Engineer: What is the target?

Analyst: A DUF6355 family natural product biosynthesis protein from Actinomycetes, possibly just one domain of it.

Engineer: And the site?

Analyst: A surface of strands and neighboring loops, mixing aromatic, acidic and small residues.

Engineer: The target sequence is: MGKQCGAYRDSPMDYAHLRYWHCGPTQIRIEVDKRKGPNYTTCVGPWQDVFVDYYIFADNAWYVGLC

The starting binder, a 126-residue nanobody, is: EVQLVESGGGLVQPGGSLRLSCAASGRGAYRYNMAWFRQAPGQEREFVAGISGADGSTLYADSVRGRFTNSRDNSKNTLYLQMNSLRAEDTAVYYCAAGTGGPVELFESPRFFNYWGQGTLVTVSS

Predicted structure:
């Protein structure tokens, strides 16, 4: 886990995070796939590996456009 | 999780055509970026064609541009590769790939794809 660009789960112990590693030079918009309720979007900066949400609330995120 | 199953490979003469299919299953599969890569014996895995899940934009490797068409049927969650004017150098195992990464111009690297199929063999020979 960790070297692939895009959404990934970081669960070293009992506490899982949804993260997103953006491997590009632009600011992008990702859509976060909520387990319950409506999805939301957020921006991720160039070359950033960011926390997105707790995995119990969201289990995926994918590229939808530029910010 | 997304699962990918390729089909449609086979033996074809130079100048011939084949159509590959990649059936995608799993929650949200239509949202993923999808691509075809290929690998000939003794070679690294090479990008062939990709389609963005965000806007449907496409990218083709120079070696296949004008001969191959990558398309997607979201109602069936299926990616297709129509291969025309096939050449001996197109001989390879073709892999379907899916990922959540960025825009289509980044697709030439396998690192942007988290899920991979088992591959389907295409042999172009007389």
């Amino acid at each position: 886990m960790g070297k692939q660009c895009g959404a990934y789960r970081d669960s070293p112990m009992d506490y899982a995070h949804l993260r997103y590693w953006h491997c590009g030079p632009t600011q992008i918009r990702i859509e976060v796939d909520k387990r319950k309720g409506p999805n939301y979007t957020t921006c991720v900066g160039p070359w950033q590996d960011v926390f997105v949400d707790y995995y119990i609330f969201a289990d995926n995120a994918w590229y939808v456009g530029l910010c | 999780e997304v699962q990918l199953v390729e089909s449609g490979g086979g033996l074809v003469q130079p100048g011939g055509s084949l159509r590959l299919s990649c059936a995608a299953s799993g929650r949200g599969a239509y949202r993923y970026n999808m691509a075809w890569f290929r690998q000939a014996p003794g070679q690294e895995r090479e990008f062939v064609a990709g389609i963005s899940g965000a806007d449907g934009s496409t990218l083709y490797a120079d070696s296949v541009r004008g001969r191959f068409t990558n398309s997607r049927d979201n109602s069936k969650n299926t990616l297709y590769l129509q291969m025309n004017s096939l050449r001996a150098e197109d001989t390879a195992v073709y892999y379907c790939a899916a990922g959540t990464g960025g825009p289509v111009e980044l697709f030439e690297s396998p690192r942007f794809f988290n899920y991979w199929g088992q591959g389907t063999l295409v042999t172009v020979s007389s």

Analyst: Numbering runs sequentially along each chain, not by an antibody scheme, and mutations are always in the binder. All structures and binding effects here are computed estimates, untested by experiment.

Engineer: Rate N114V as a modification to the starting binder.

Analyst: Neutral, most likely. N114 in CDR3 only grazes target Q4, C5 and A7. Valine rests against Q4, but that brings no predicted advantage, so the starting design remains the current lead.

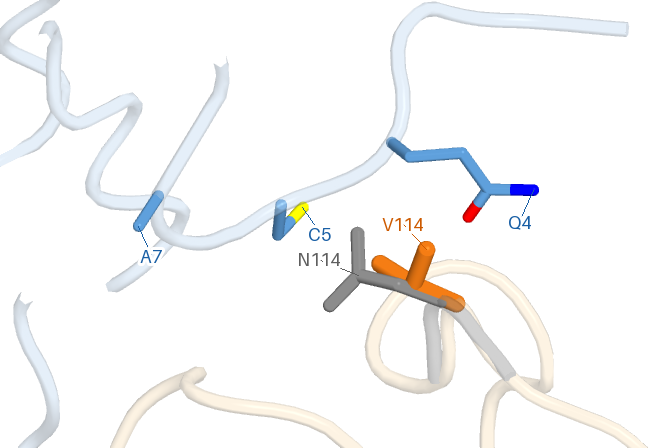
N114V near target Q4, C5 and A7, with the old side chain gray, the new one orange and target residues blue. In every panel, a dashed line is a polar contact in that particular model; a bond that most other predictions lack is treated as absent in the text.

Engineer: Can you tell me whether A54K damages the interface?

Analyst: Yes, predicted binding suffers. A54 in CDR2 lies against target Y63 and V64, and with lysine the binder has no reliable placement. A long, charged side chain probably fits poorly on that hydrophobic patch.

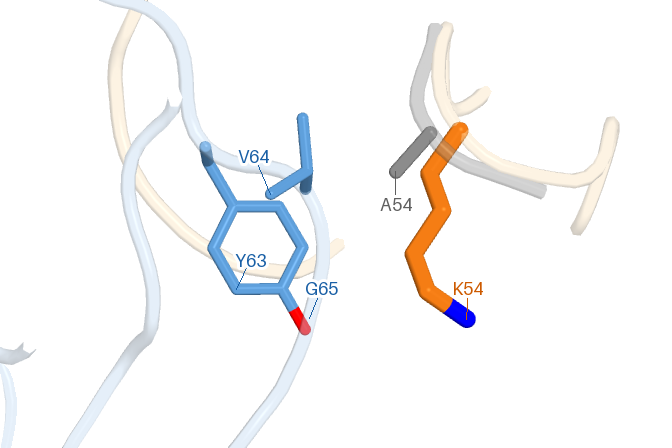
A54K beside target Y63, V64 and G65.

Engineer: What's the effect of S52D+G101S on binding?

Analyst: Negative, by prediction. Position 52 in CDR2 skims target Y63 as either residue. In CDR3, serine replaces a lightly touching glycine and hydrogen-bonds to the backbone of target C5 and G6. Binder Y32 gains contact with target W62, while binder A54 loses Y63. Neither mutation can be blamed separately, and the pair is dropped.

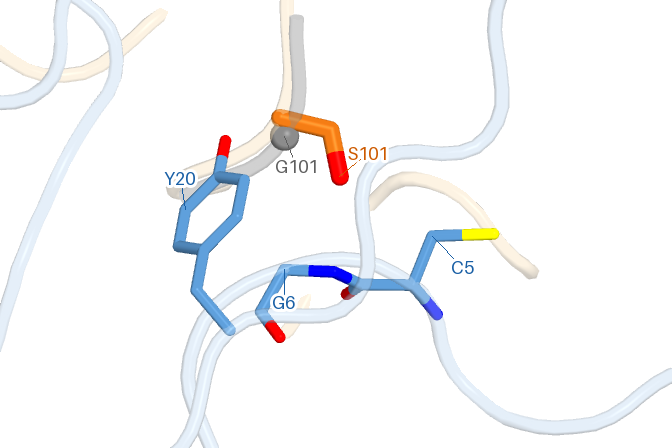
G101S with target C5, G6 and Y20.

Engineer: Does the R27Y+A54S variant lose affinity for the target?

Analyst: Yes, it is expected to. R27 in CDR1 forms salt bridges with target D33 and D59 and hydrogen-bonds to the K34 backbone, whereas uncharged tyrosine merely brushes D33. Serine at 54 keeps target V64 but loses Y63. Either loss could matter.

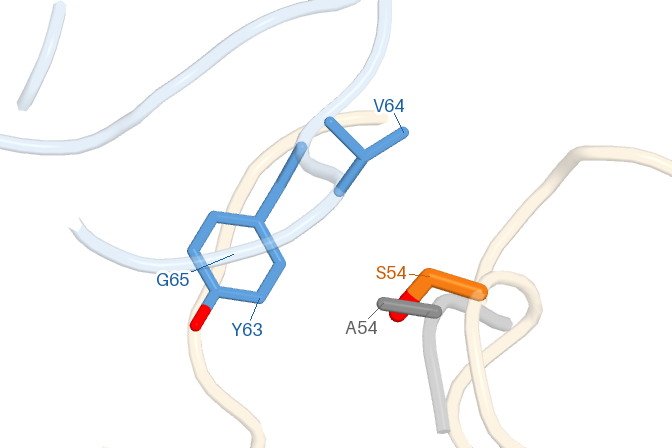
A54S beside target Y63, V64 and G65.

Engineer: How would you rate G102V+R111S?

Analyst: Very harmful, most likely. Both sit in CDR3. G102 lightly touches target Y20 and Y63, while R111 leans on target C5 and pairs with it backbone to backbone. The variant has no trustworthy pose. Valine might restrict the loop, or serine might support it less well than arginine.

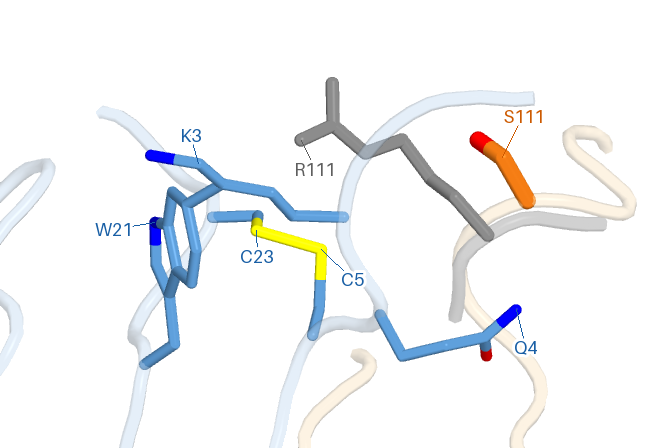
R111S among target K3, Q4, C5, W21 and C23.

Engineer: Does T100V damage the interface?

Analyst: Yes, binding likely suffers badly. T100 in CDR3 nestles against target A7, A61 and W62. Its backbone hydrogen-bonds to Y20 and Y63, and its hydroxyl to the A7 backbone. Valine has nearly the same shape with a methyl replacing that hydroxyl, yet no convincing complex emerges. That suggests the hydroxyl is an anchor.

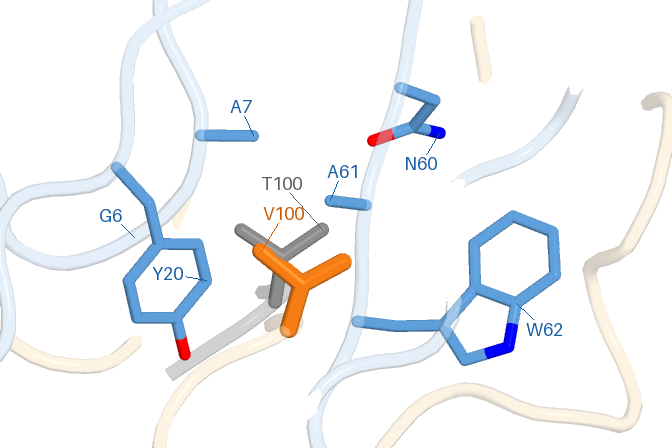
T100V amid target G6, A7, Y20, N60, A61 and W62.

Engineer: What does G101A do to binding?

Analyst: Neutral, as modeled. Glycine sits loosely by target G6, Y20 and Y63, and alanine's methyl meets C5. There seems to be room for a small side chain, but the current lead stays.

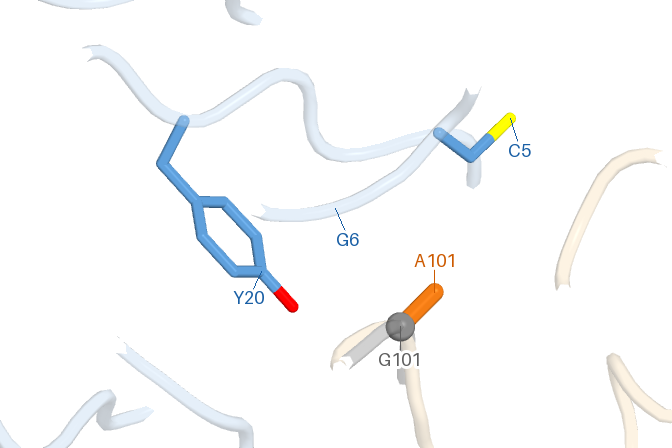
G101A with target C5, G6 and Y20.

Engineer: Does the P103I variant lose affinity?

Analyst: Yes, predicted affinity falls. P103 in CDR3 rests on the ring of target Y63, and with isoleucine the pose becomes uncertain. Both residues are nonpolar, so proline's compact ring or its hold on the loop's shape may be what counts.

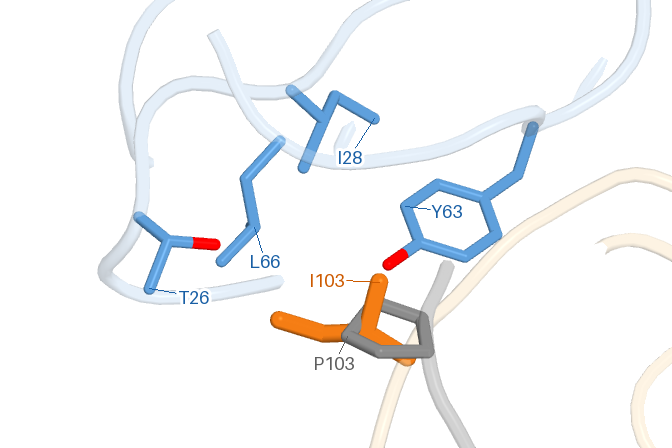
P103I near target T26, I28, Y63 and L66.

Engineer: Rate R31S+L106Y for me.

Analyst: Harmful, most likely. R31 in CDR1 makes a salt bridge with target E31 and lies against W62, while L106 in CDR3 just reaches target C23 and G24. The variant cannot be placed with confidence. Serine lacks arginine's charge and reach, though the bulkier tyrosine could also contribute.

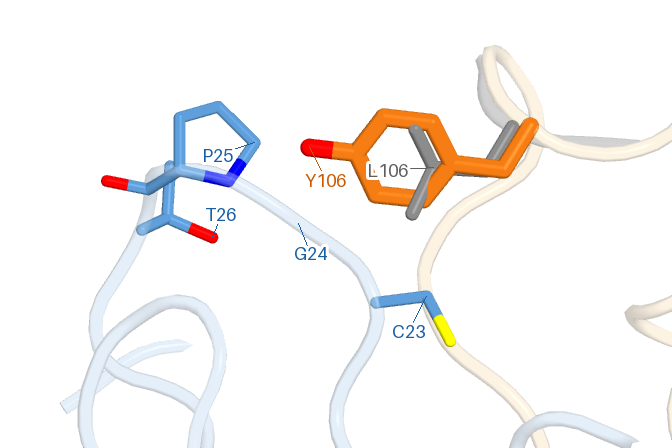
L106Y beside target C23, G24, P25 and T26.

Engineer: Would you say R31K damages the interface?

Analyst: No, binding likely holds. Lysine keeps both the salt bridge to target E31 and the contact with W62. Like arginine, it carries a positive charge on a long carbon chain. With no predicted gain, the current lead keeps R31.

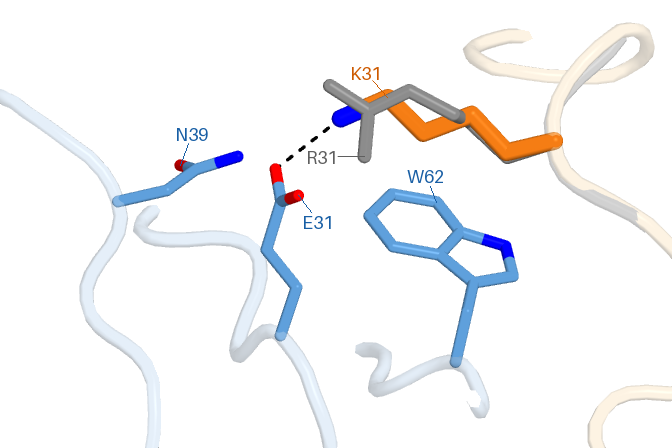
R31K with target E31, N39 and W62.

Engineer: And the effect of R31Y?

Analyst: Negative, the prediction says. Tyrosine could in principle lie against target W62, but it cannot form a salt bridge with E31, and no dependable pose results. Together with the lysine result, this points to positive charge mattering here.

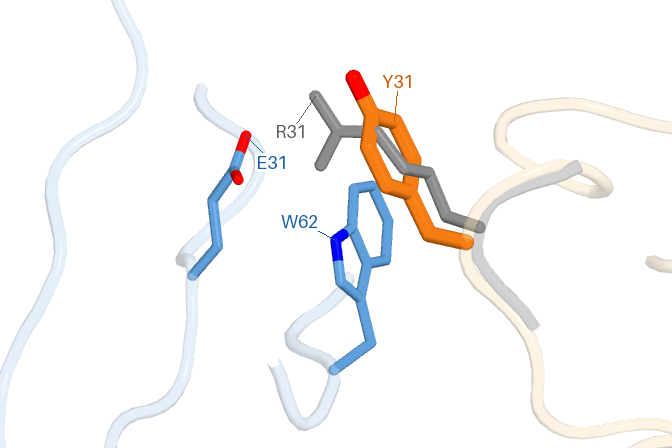
R31Y, laid onto the earlier design's pose, near target E31 and W62.

Engineer: Does the F112A variant lose affinity?

Analyst: No, it gains predicted affinity. F112 in CDR3 presses against target C5 and C23, while alanine only skims Q4 and C5. Binder R111 also loses its packing against C5, but binder L106 now settles onto target C23 and G24. Removing the ring may let the loop seat more comfortably. This design becomes the current lead.

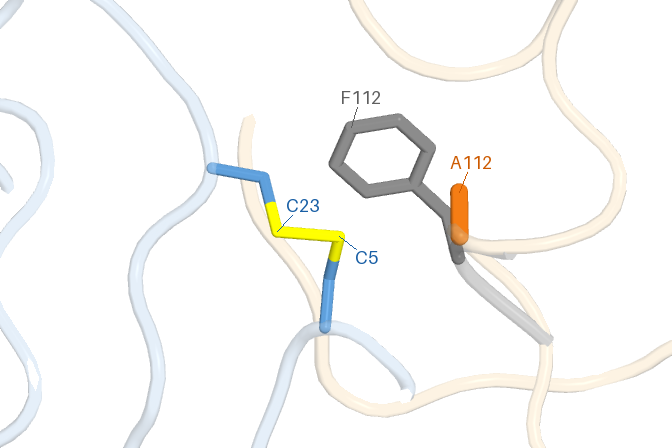
F112A beside target C5 and C23.

Engineer: Rate G28R+G101S on top of that.

Analyst: Beneficial, most likely. G28 in CDR1 has no lasting contact, whereas arginine forms a salt bridge with target D33 and lies along W62. S101 again hydrogen-bonds to the backbone of target C5 and G6. Binder R27 gives up its bridge to D59, and binder L106 its packing on G24. Serine also appeared in a weaker pair earlier, so the credit can't be divided. Both mutations join F112A in the current lead.

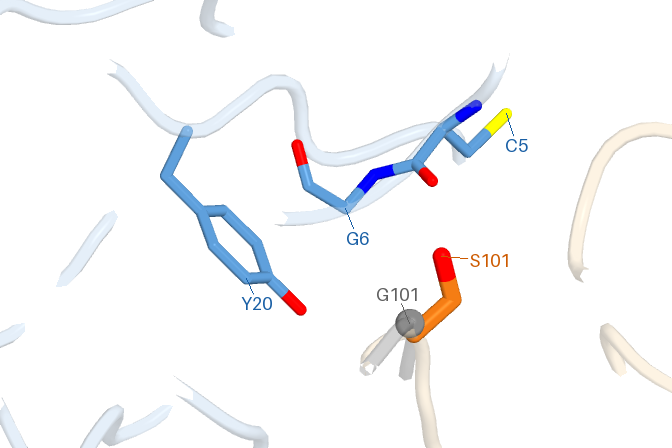
G101S with target C5, G6 and Y20.

Engineer: Can you tell me whether R27Y+Y32S damages the interface?

Analyst: Yes, predicted binding suffers severely. In the current lead, R27 pairs with target D33, and Y32, also in CDR1, hydrogen-bonds to target N60. The variant finds no credible pose. Tyrosine removes the charge at 27 and serine is probably too short at 32, but their shares are unknown.

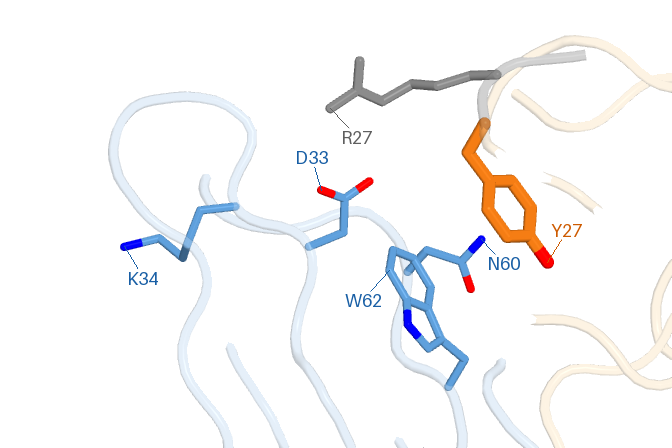
R27Y near target D33, K34, N60 and W62.

Engineer: What's the effect of T100I, in brief?

Analyst: Strongly negative, as computed. Threonine still hydrogen-bonds to the backbone of target A7 and fits against A61 and W62, while isoleucine leaves the binder's placement unresolved. Like valine, it is branched but has no hydroxyl, which strengthens the case for that hydrogen bond.

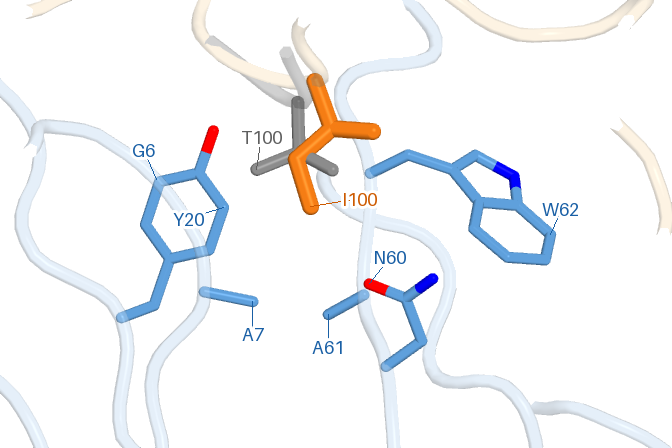
T100I amid target G6, A7, Y20, N60, A61 and W62.

Engineer: Does the G102K+R111T variant lose affinity?

Analyst: Yes, a large loss is predicted. Lysine lies across target I28, Y63 and L66, where glycine made only glancing contacts. T111 keeps the backbone pairing with target C5 but lacks arginine's hydrogen bond to the M1 backbone. Binder E105 picks up target P25 and T26, while binder S101 trades its hydrogen bonds for simple contact with C5. The loop may be shifting unfavorably, despite the added contacts.

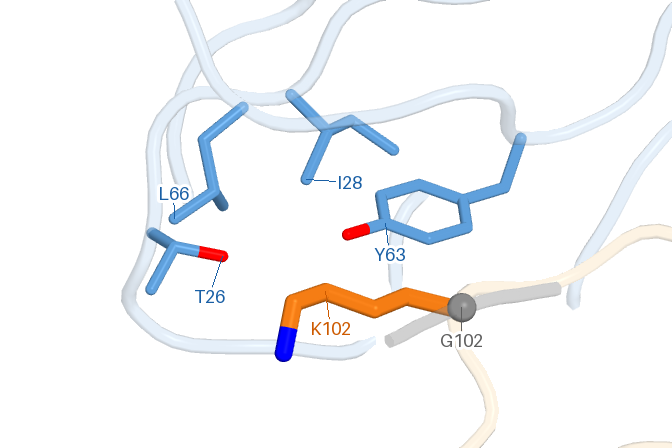
G102K against target T26, I28, Y63 and L66.

Engineer: How do you rate Y32G?

Analyst: Harmful, most likely. The hydrogen bond to target N60 disappears, and glycine holds no steady contact. Binder R28 also loses target W62, and binder S101 touches C5 but no longer hydrogen-bonds to it or G6. The tyrosine may help position both loops.

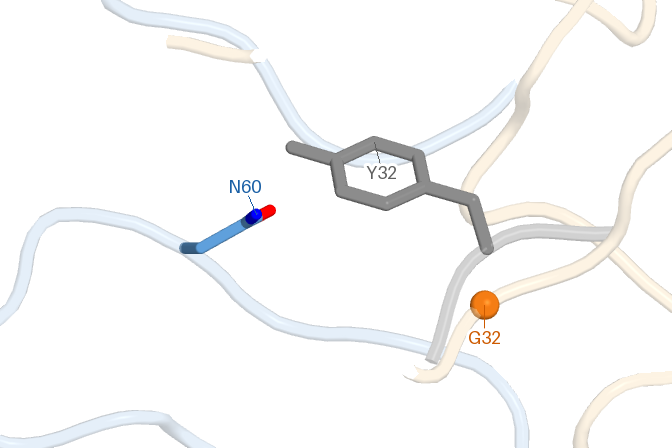
Y32G near target N60.

Engineer: Would R27E damage the interface?

Analyst: No, binding likely holds. The salt bridge to target D33 goes, and glutamate makes no persistent contact. Neighboring R28 also pairs with D33 in the current lead, which may make R27 dispensable. The tyrosine designs don't contradict that, since each carried another mutation. R27E is not carried forward.

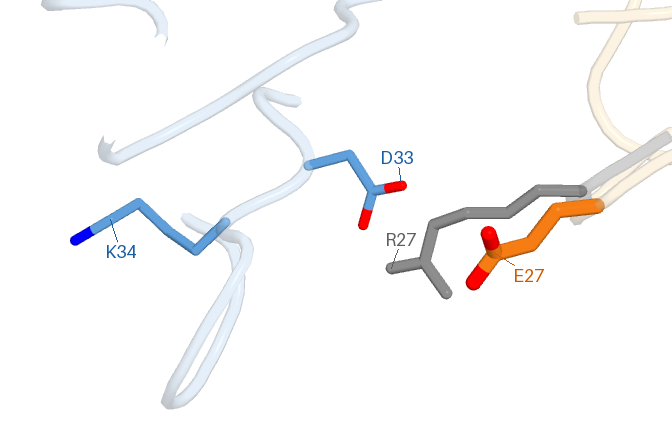
R27E near target D33 and K34.

Engineer: Which design comes out best overall?

Analyst: The one with G28R+G101S+F112A. Its predicted binding is far better than the starting design's, and the modeled interface is moderately confident. Its sequence is: EVQLVESGGGLVQPGGSLRLSCAASGRRAYRYNMAWFRQAPGQEREFVAGISGADGSTLYADSVRGRFTNSRDNSKNTLYLQMNSLRAEDTAVYYCAAGTSGPVELFESPRAFNYWGQGTLVTVSS

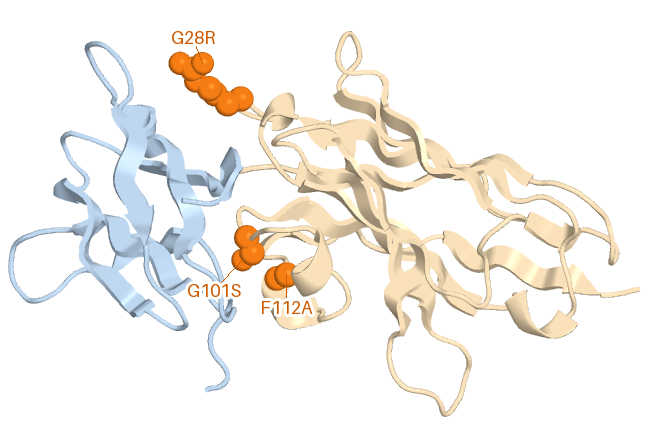
The final complex, with the target pale blue, the binder pale orange and side chains that differ from the start as orange spheres.

Engineer: So what does this target want from a binder?

Analyst: In CDR3, the predictions favor threonine at 100, with its hydroxyl on the target's A7 backbone, and proline at 103 against target Y63. Small residues suit 101, where the best design's serine bonds to the target's C5 and G6 backbone. They also favor alanine over phenylalanine at 112, with binder L106 meeting target C23.

In CDR1, they favor arginine or lysine at 31 for target E31, tyrosine at 32 for target N60, and an arginine facing target D33, which position 28 can apparently supply. In CDR2, alanine at 54 suits target Y63 and V64.

They argue against valine or isoleucine at 100, isoleucine at 103, lysine at 54, tyrosine at 31 and glycine at 32. G102 and R111 are best kept, although they were only changed together. Extra contacts alone do not ensure better predicted binding.